Fitting a nanobody to a surface of exposed backbone and scattered charge

A protein surface rich in alanine and glycine gives a binder few large side chains to grip. It offers small nonpolar patches and exposed backbone, and where arginine and glutamate lie among them, the binder has to accommodate charge as well. That is the problem at this site on a transport-associated OB type 2 domain-containing protein from unclassified Gemmatimonadota.

Target sequence: MTHEQEEAFDLGDRVAVLNDGRLEQVGAADELYERPASLFVATFVGRANVVRGGGATARALGAHDGEVLVVRPERLRFADAGLPGTVRERRYTGAAAFYQVETERGERLEVLAGPEAARVGDRVYLEPAGVLTFPEERA

Starting nanobody, 117 residues: QVQLVESGGGLVQAGGSLRLSCAASGISIKNYLLAWYRQDPGKQRALVARIWALGFERYDDSVKGRFTISRDNAKNTVHLQMNSLKPEDTAVYYCNAFNPATGAEYWGQGTQVTVSS

Structure prediction before any mutation:
């Protein structure tokens, strides 16, 4: 859950991310965000919907058995088909809003979309526009 | 009655190409998550490629850059273009359609792809 024991060090244009004193990844900030080397880095550097294999949500978003998916809120889209859910919260951020969408199994997924893309209470469908994948073992 | 019918399999030499087609009837594929799976003898079906309704595509690492999945909602078909084929691509290939909203899932009967060296 929390990553308070973990550290990142700014090295000018580059960031080093450590986990329990071991170097996990060094790179530019956008590289760490777009191409994290591990699940740990993926969840440390930004917002992430973490989806483990074996359930309906995982299947709808494309997880294989033995995979963990990370889907960034900006890579989860409201669509005319896909994973069904209900919008439970909307948090305006200016040009966009974060939406909390609850699946039929009670899971919460965060979607970044236009500020008028949905209203609280709307029945919606979600599809991914990008995913990051990691082994289910300690990635 | 829902049917998925694959075609386009066959024997091809290594380095060659095949185009698999899957024609759907009894459903409109536009709301379905579509995929191609493969099955080796004695093994479980394994995902090869998947395409979402909005057009996002995902591939097994072994076929990235060589295979392309596509959908044609107007013709109610899904395709797998298989380029640079290798003997290890030899398998029975199955078309799959899955509706995440309803849980409905359909499979084709499979088409054999055989790649000789």
């Amino acid at each position: 859950m929390t990553h308070e024991q973990e550290e990142a060090f700014d090295l000018g244009d580059r960031v080093a991310v450590l986990n329990d004193g071991r170097l996990e990844q060094v790179g530019a900030a956008d590289e760490l965000y777009e191409r994290p080397a591990s699940l740990f880095v993926a969840t440390f550097v930004g917002r992430a919907n973490v989806v483990r294999g074996g359930g309906a949500t995982a299947r709808a978003l494309g997880a294989h058995d033995g995979e963990v998916l990370v889907v960034r809120p900006e890579r989860l889209r409201f669509a005319d088909a896909g994973l069904p859910g209900t919008v439970r919260e909307r948090r305006y951020t200016g040009a966009a809003a974060f939406y909390q969408v609850e699946t039929e199994r009670g899971e919460r997924l965060e979607v970044l979309a236009g500020p008028e893309a949905a209203r609280v209470g709307d029945r919606v469908y979600l599809e991914p526009a990008g995913v990051l994948t990691f082994p289910e073992e300690r990635a | 009655q829902v049917q998925l019918v694959e075609s386009g399999g066959g024997l091809v030499q290594a380095g060659g190409s095949l185009r698999l087609s899957c024609a759907a009837s009894g459903i409109s594929i536009k709301n379905y998550l579509l995929a191609w799976y493969r099955q080796d003898p004695g093994k479980q079906r394994a995902l090869v490629a998947r395409i979402w309704a909005l057009g996002f595509e995902r591939y097994d690492d072994s076929v990235k850059g060589r295979f392309t999945i596509s959908r044609d909602n107007a013709k109610n078909t899904v395709h797998l273009q298989m380029n640079s084929l290798k003997p290890e691509d030899t398998a029975v290939y199955y078309c799959n359609a899955f509706n995440p909203a309803t849980g409905a899932e359909y499979w084709g009967q499979g088409t054999q792809v055989t790649v000789s060296s």

All structures and changes in binding here come from computation, not measurement. Numbering runs sequentially along each chain and follows no antibody scheme. Each design is made from, and compared with, the best so far, called the reference.

At the start, the binder's CDR2 loop lies across target residues A60 to G62, where a helix ends, and the strand carrying E127 and P128. Its CDR3 loop meets the target's R59, G82, P84 and Y125.

The first design, W52L+L54D+A101L, is predicted to bind far less tightly than the reference. Before the edits, the binder's W52 spans the target's helix end and strand, L54 rests against target R77, A79 and E127, and A101 makes a backbone hydrogen bond with target G82. The variant cannot be placed reliably, and the loss cannot be assigned to any one edit.

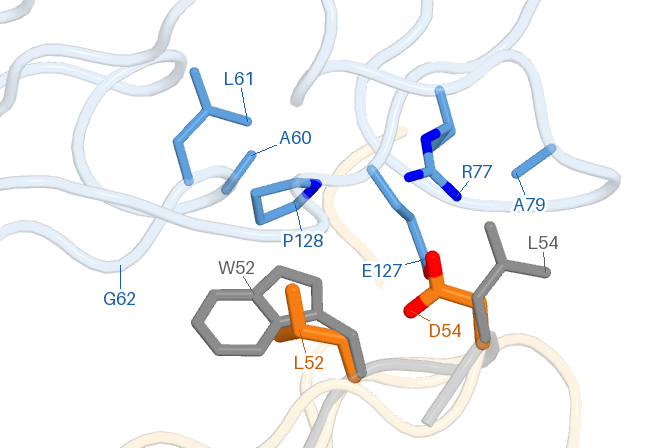
W52L and L54D overlaid on the earlier pose, with old side chains in gray, new ones in orange and target residues, including A60, R77 and E127, in blue. The close-ups each come from a single predicted structure, whose polar contacts are dashed; the text counts only contacts that most of the models share.

According to the prediction, L54D alone binds far worse than the reference. Leucine covers target A79 and parts of R77 and E127, while its backbone hydrogen-bonds to E127. No dependable structure emerges for aspartate, but it probably gives up that nonpolar cover and brings a negative charge too close to the target's glutamate.

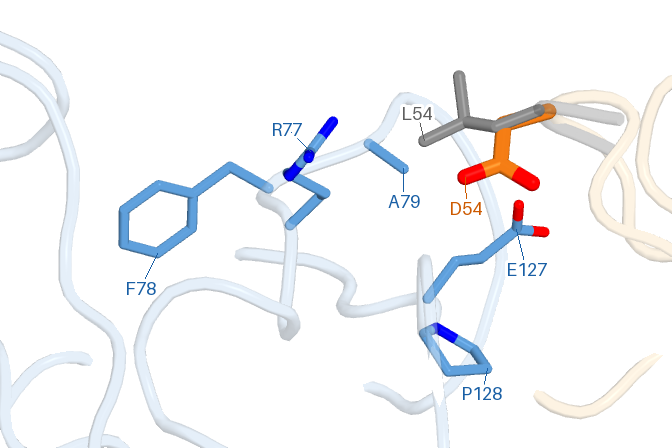
L54D overlaid on the earlier pose, beside target R77, A79 and E127.

The expectation for A53M+R58K+F98Y is much weaker binding. In the reference, the backbone of binder A53 bonds to target E127, and binder F98 lies against target R59. Binder R58 forms a salt bridge with target E67 and a hydrogen bond to the G62 backbone. The new contacts are uncertain. Methionine may crowd a tight spot, though either of the other edits could contribute.

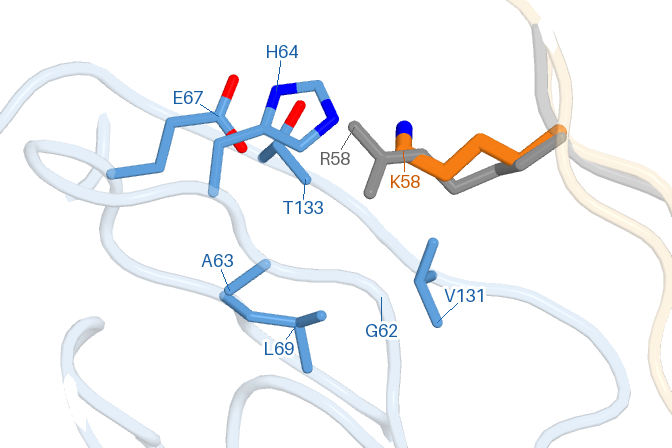
R58K with target G62, E67 and V131.

The sequence containing W52K is modelled as binding far more loosely. Tryptophan spreads its rings over target L61, G62, E127 and P128 and donates a hydrogen bond to the backbone of A60. The lysine variant has no trustworthy placement. Presumably a thin, flexible chain cannot replace that broad surface, even with a glutamate nearby to attract it.

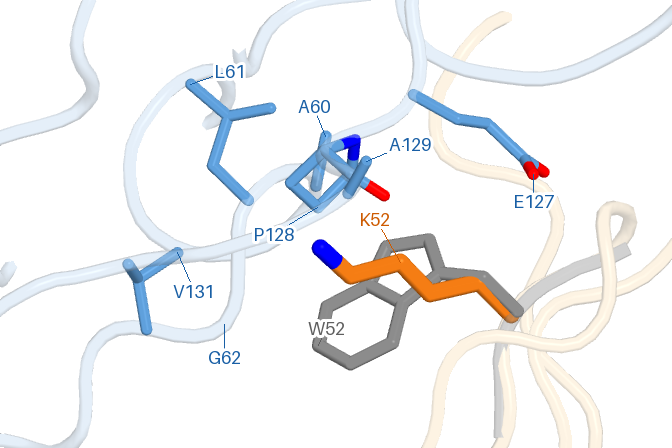
W52K overlaid on the earlier pose, among target A60, L61, G62, E127 and P128.

The E105D variant is predicted to bind more tightly than the reference. Both acids form a salt bridge from CDR3 to target R59, but with aspartate, binder N96 also hydrogen-bonds to that arginine. The shorter side chain may hold R59 where both partners can reach it. This design becomes the reference.

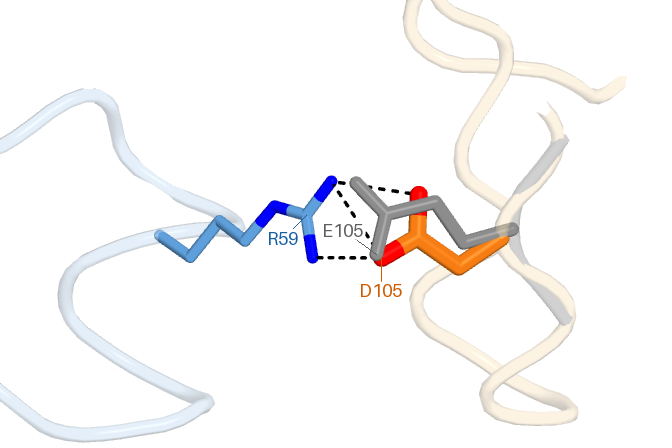
E105D beside target R59.

By the prediction, R58Q binds better than the reference. Glutamine at this CDR2 position gives up the salt bridge to target E67 and the contact with V131, but keeps the hydrogen bond to G62 and settles against that residue. Binder R50 gains hydrogen bonds to the backbone of target R59 and A63, and binder W52 gains packing against target A60. A closer fit around the helix end seems to outweigh the lost charge pair. The edit is carried forward.

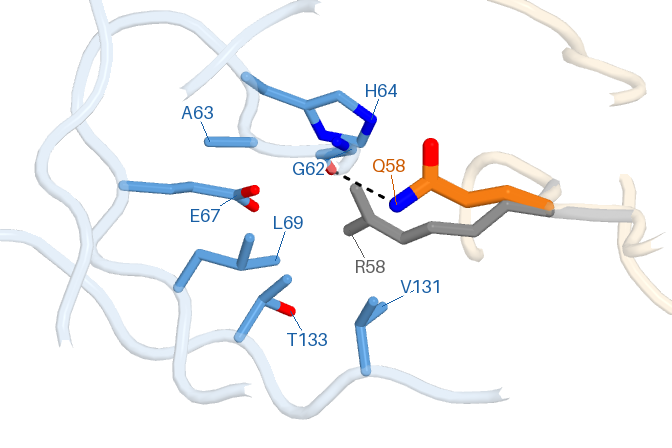
R58Q with target G62, A63, E67 and V131.

P100Y is expected to weaken binding greatly. The CDR3 proline nestles against target A60 and G82, and its ring restricts the loop's shape. Tyrosine could be too bulky there or could leave the loop too flexible, and no reliable structure is available to decide.

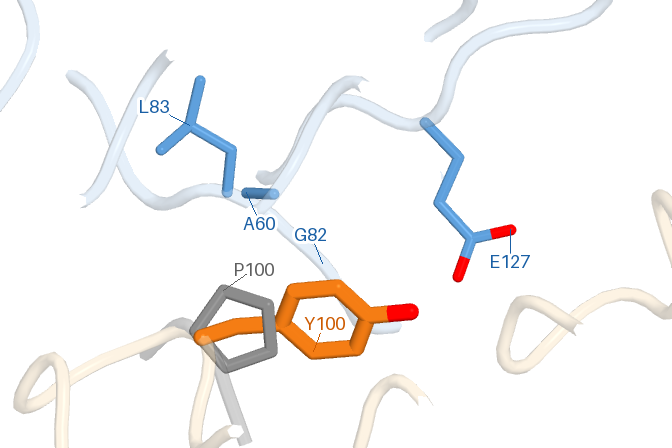
P100Y near target A60, G82 and L83.

The sequence containing W52F+P100M+D105E is computed to bind much more loosely. Phenylalanine cannot make tryptophan's hydrogen bond to target A60, methionine replaces the compact proline beside target G82, and glutamate undoes the earlier edit facing target R59. Each is a plausible cost, but the variant's position is unresolved and their shares are unknown.

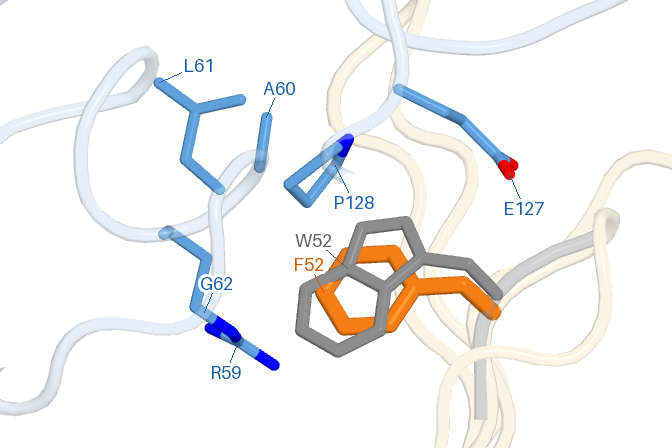
W52F among target A60, L61, G62, E127 and P128.

The R50Y+F56A+A101M variant has a far lower predicted affinity than the reference. Tyrosine trades arginine's hydrogen bonds to the target backbone for one to target H64. Alanine only grazes the target stretch from P128 to V131 that phenylalanine covers, and methionine loses the backbone bond to target G82 while still touching it. Binder Y37 and F98 gain contacts with target H64 and A60 respectively, but binder Q58 lets go of target G62 and binder W52 loses its packing against target A60. The new contacts apparently do not repay the losses.

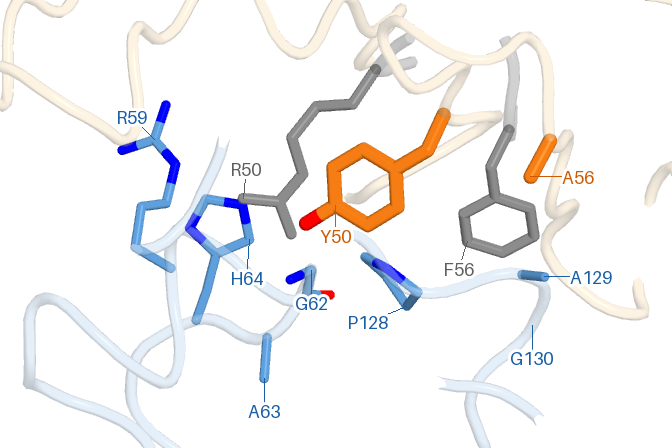
R50Y and F56A with target G62, H64, P128 and A129.

The prediction has N31H+A53S+L54I binding better than the reference. Histidine in CDR1 touches target A81 as asparagine does. Isoleucine loses target A79 but keeps R77 and E127, including the backbone hydrogen bond. Serine retains its own backbone bond to target E127 and adds one from its hydroxyl. That addition is an appealing explanation, although no design isolates it. All three edits enter the reference.

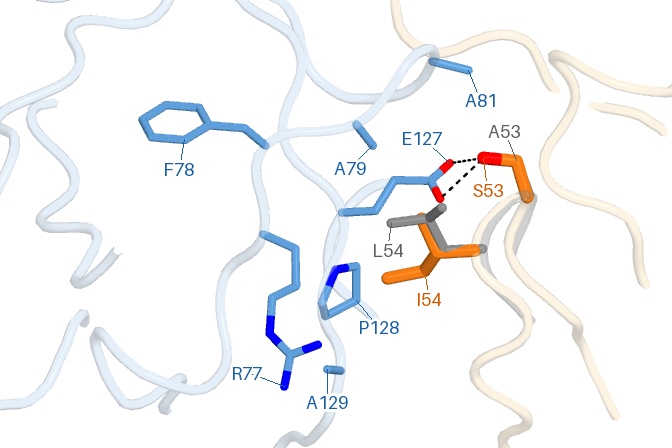
L54I and A53S beside target R77, A79 and E127.

F98L is expected to weaken binding sharply. Leucine still touches target R59, and binder Y37 gains a hydrogen bond to target H64. However, binder R50, W52 and Q58 lose their bonds to the backbone of target A63, A60 and G62, respectively. This suggests that the flat ring in CDR3 helps seat the helix so that CDR2 can reach its backbone.

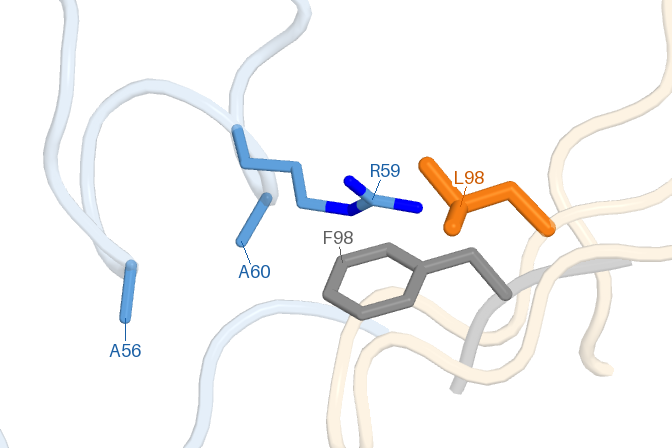
F98L with target A56, R59 and A60.

The sequence containing S28P binds with about the same predicted tightness. Neither serine nor proline makes lasting contact with the target from this CDR1 position, which probably explains the indifference. The reference keeps serine.

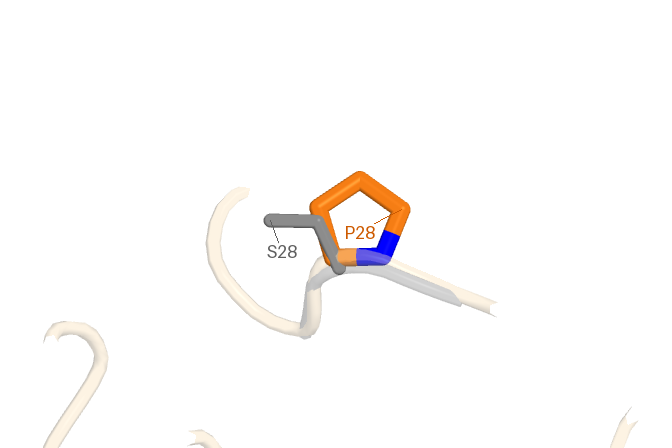
S28P, with no target residue close enough to be drawn.

The L33F+R50Y+F56L variant is predicted to bind far less tightly than the reference. Binder L33 in CDR1 only brushes target R59 and A60, binder R50 bonds to the backbone of target G62 and A63, and binder F56 covers target P128 to V131. New rings might crowd the helix end while leucine covers less surface, but without a credible pose the cause stays open.

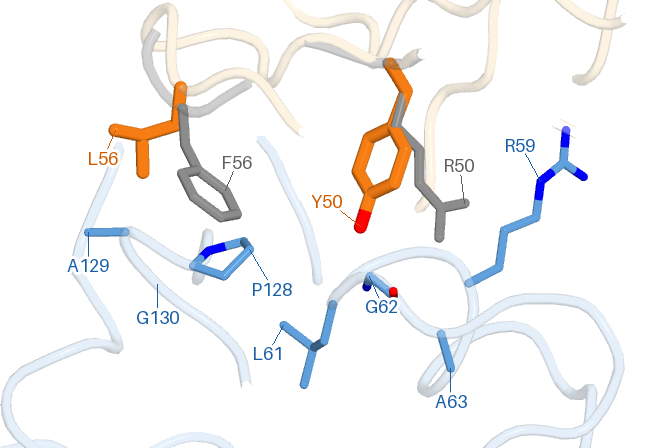
R50Y and F56L overlaid on the earlier pose, near target G62, A63, P128 and A129.

According to the prediction, R50Q binds about as well as the reference. Glutamine loses arginine's hydrogen bonds to target G62 and A63 and makes only glancing contact with G62 and H64. Perhaps those bonds barely repay the cost of drawing a flexible, charged side chain out of water. The edit is not kept.

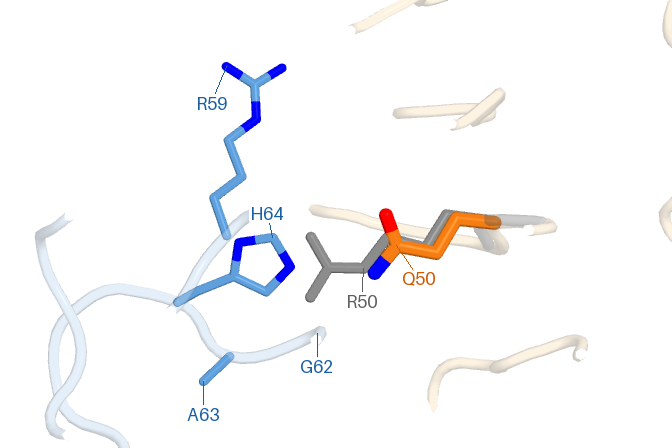
R50Q beside target G62, A63 and H64.

R50N is likewise expected to leave binding roughly unchanged. The shorter amide scarcely reaches target G62, which supports the idea that arginine's backbone bonds add little overall. Arginine stays in the reference.

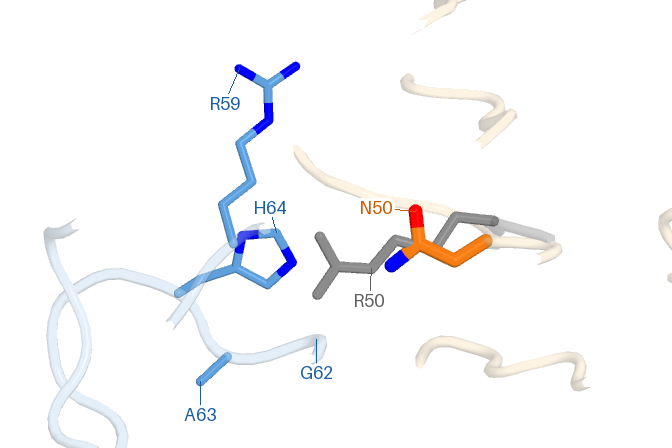
R50N beside target G62, A63 and H64.

The sequence containing S53K is modelled as binding far more loosely. Serine engages target E127 through both backbone and hydroxyl. Lysine offers a complementary charge, yet the variant finds no convincing placement. Since alanine and serine are accommodated and the design with methionine also fared badly, limited room is the likely reason.

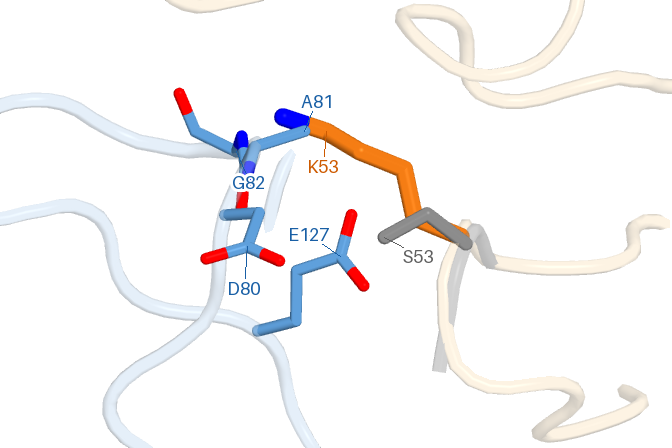
S53K overlaid on the earlier pose, near target D80, A81, G82 and E127.

The N96L variant is predicted to bind less tightly than the reference. Leucine cannot make asparagine's hydrogen bond to target R59 and finds no stable contact in its place. Binder R50 and Q58 also lose bonds to target A63 and G62, and binder F56 slips off target V131. A polar contact in CDR3 again appears to influence how CDR2 sits.

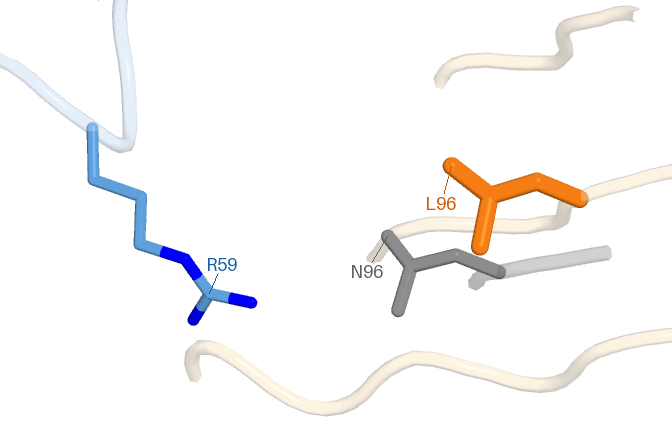
N96L beside target R59.

By the prediction, S53A+I54N+P100Q binds far worse than the reference. The edits remove the hydroxyl that bonds to target E127, the nonpolar side chain against target R77, and the proline against target A60 and G82. What replaces those contacts is unclear. Alanine served at position 53 in earlier references, so suspicion falls more on the other two edits.

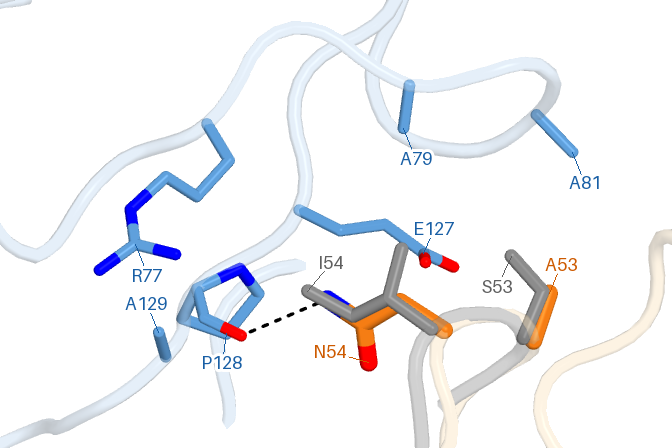
I54N and S53A with target R77, A79 and E127.

The best design overall is N31H+A53S+L54I+R58Q+E105D. It is predicted to bind far better than the starting nanobody, and its interface is modelled with confidence.

Final sequence: QVQLVESGGGLVQAGGSLRLSCAASGISIKHYLLAWYRQDPGKQRALVARIWSIGFEQYDDSVKGRFTISRDNAKNTVHLQMNSLKPEDTAVYYCNAFNPATGADYWGQGTQVTVSS

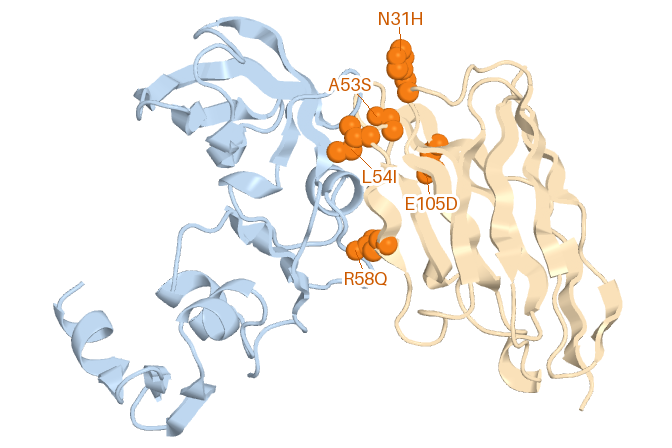
The whole final complex, with the target in pale blue, the binder in pale orange and the side chains that differ from the start as orange spheres.

The predictions favor a binder that fits closely around two charged target residues, E127 and R59. Near E127, that means tryptophan at binder position 52, a small residue such as serine at 53, and a nonpolar leucine or isoleucine at 54. Around R59, it means aspartate at binder position 105, a hydrogen-bonding asparagine at 96 and phenylalanine at 98. Glutamine is preferred to arginine at binder position 58, against the target backbone, and proline is worth keeping at 100. Binder F56 and A101 also look worth keeping, though they were changed only alongside other edits. Binder position 28 tolerates proline, and 50 accepts smaller amides.

The predictions argue against lysine at binder position 52 or 53, aspartate at 54, leucine at 96 or 98, and tyrosine at 100. On this surface, a nearby opposite charge is not enough to justify an edit, because the side chain also needs the size and shape to let its neighbors reach the target.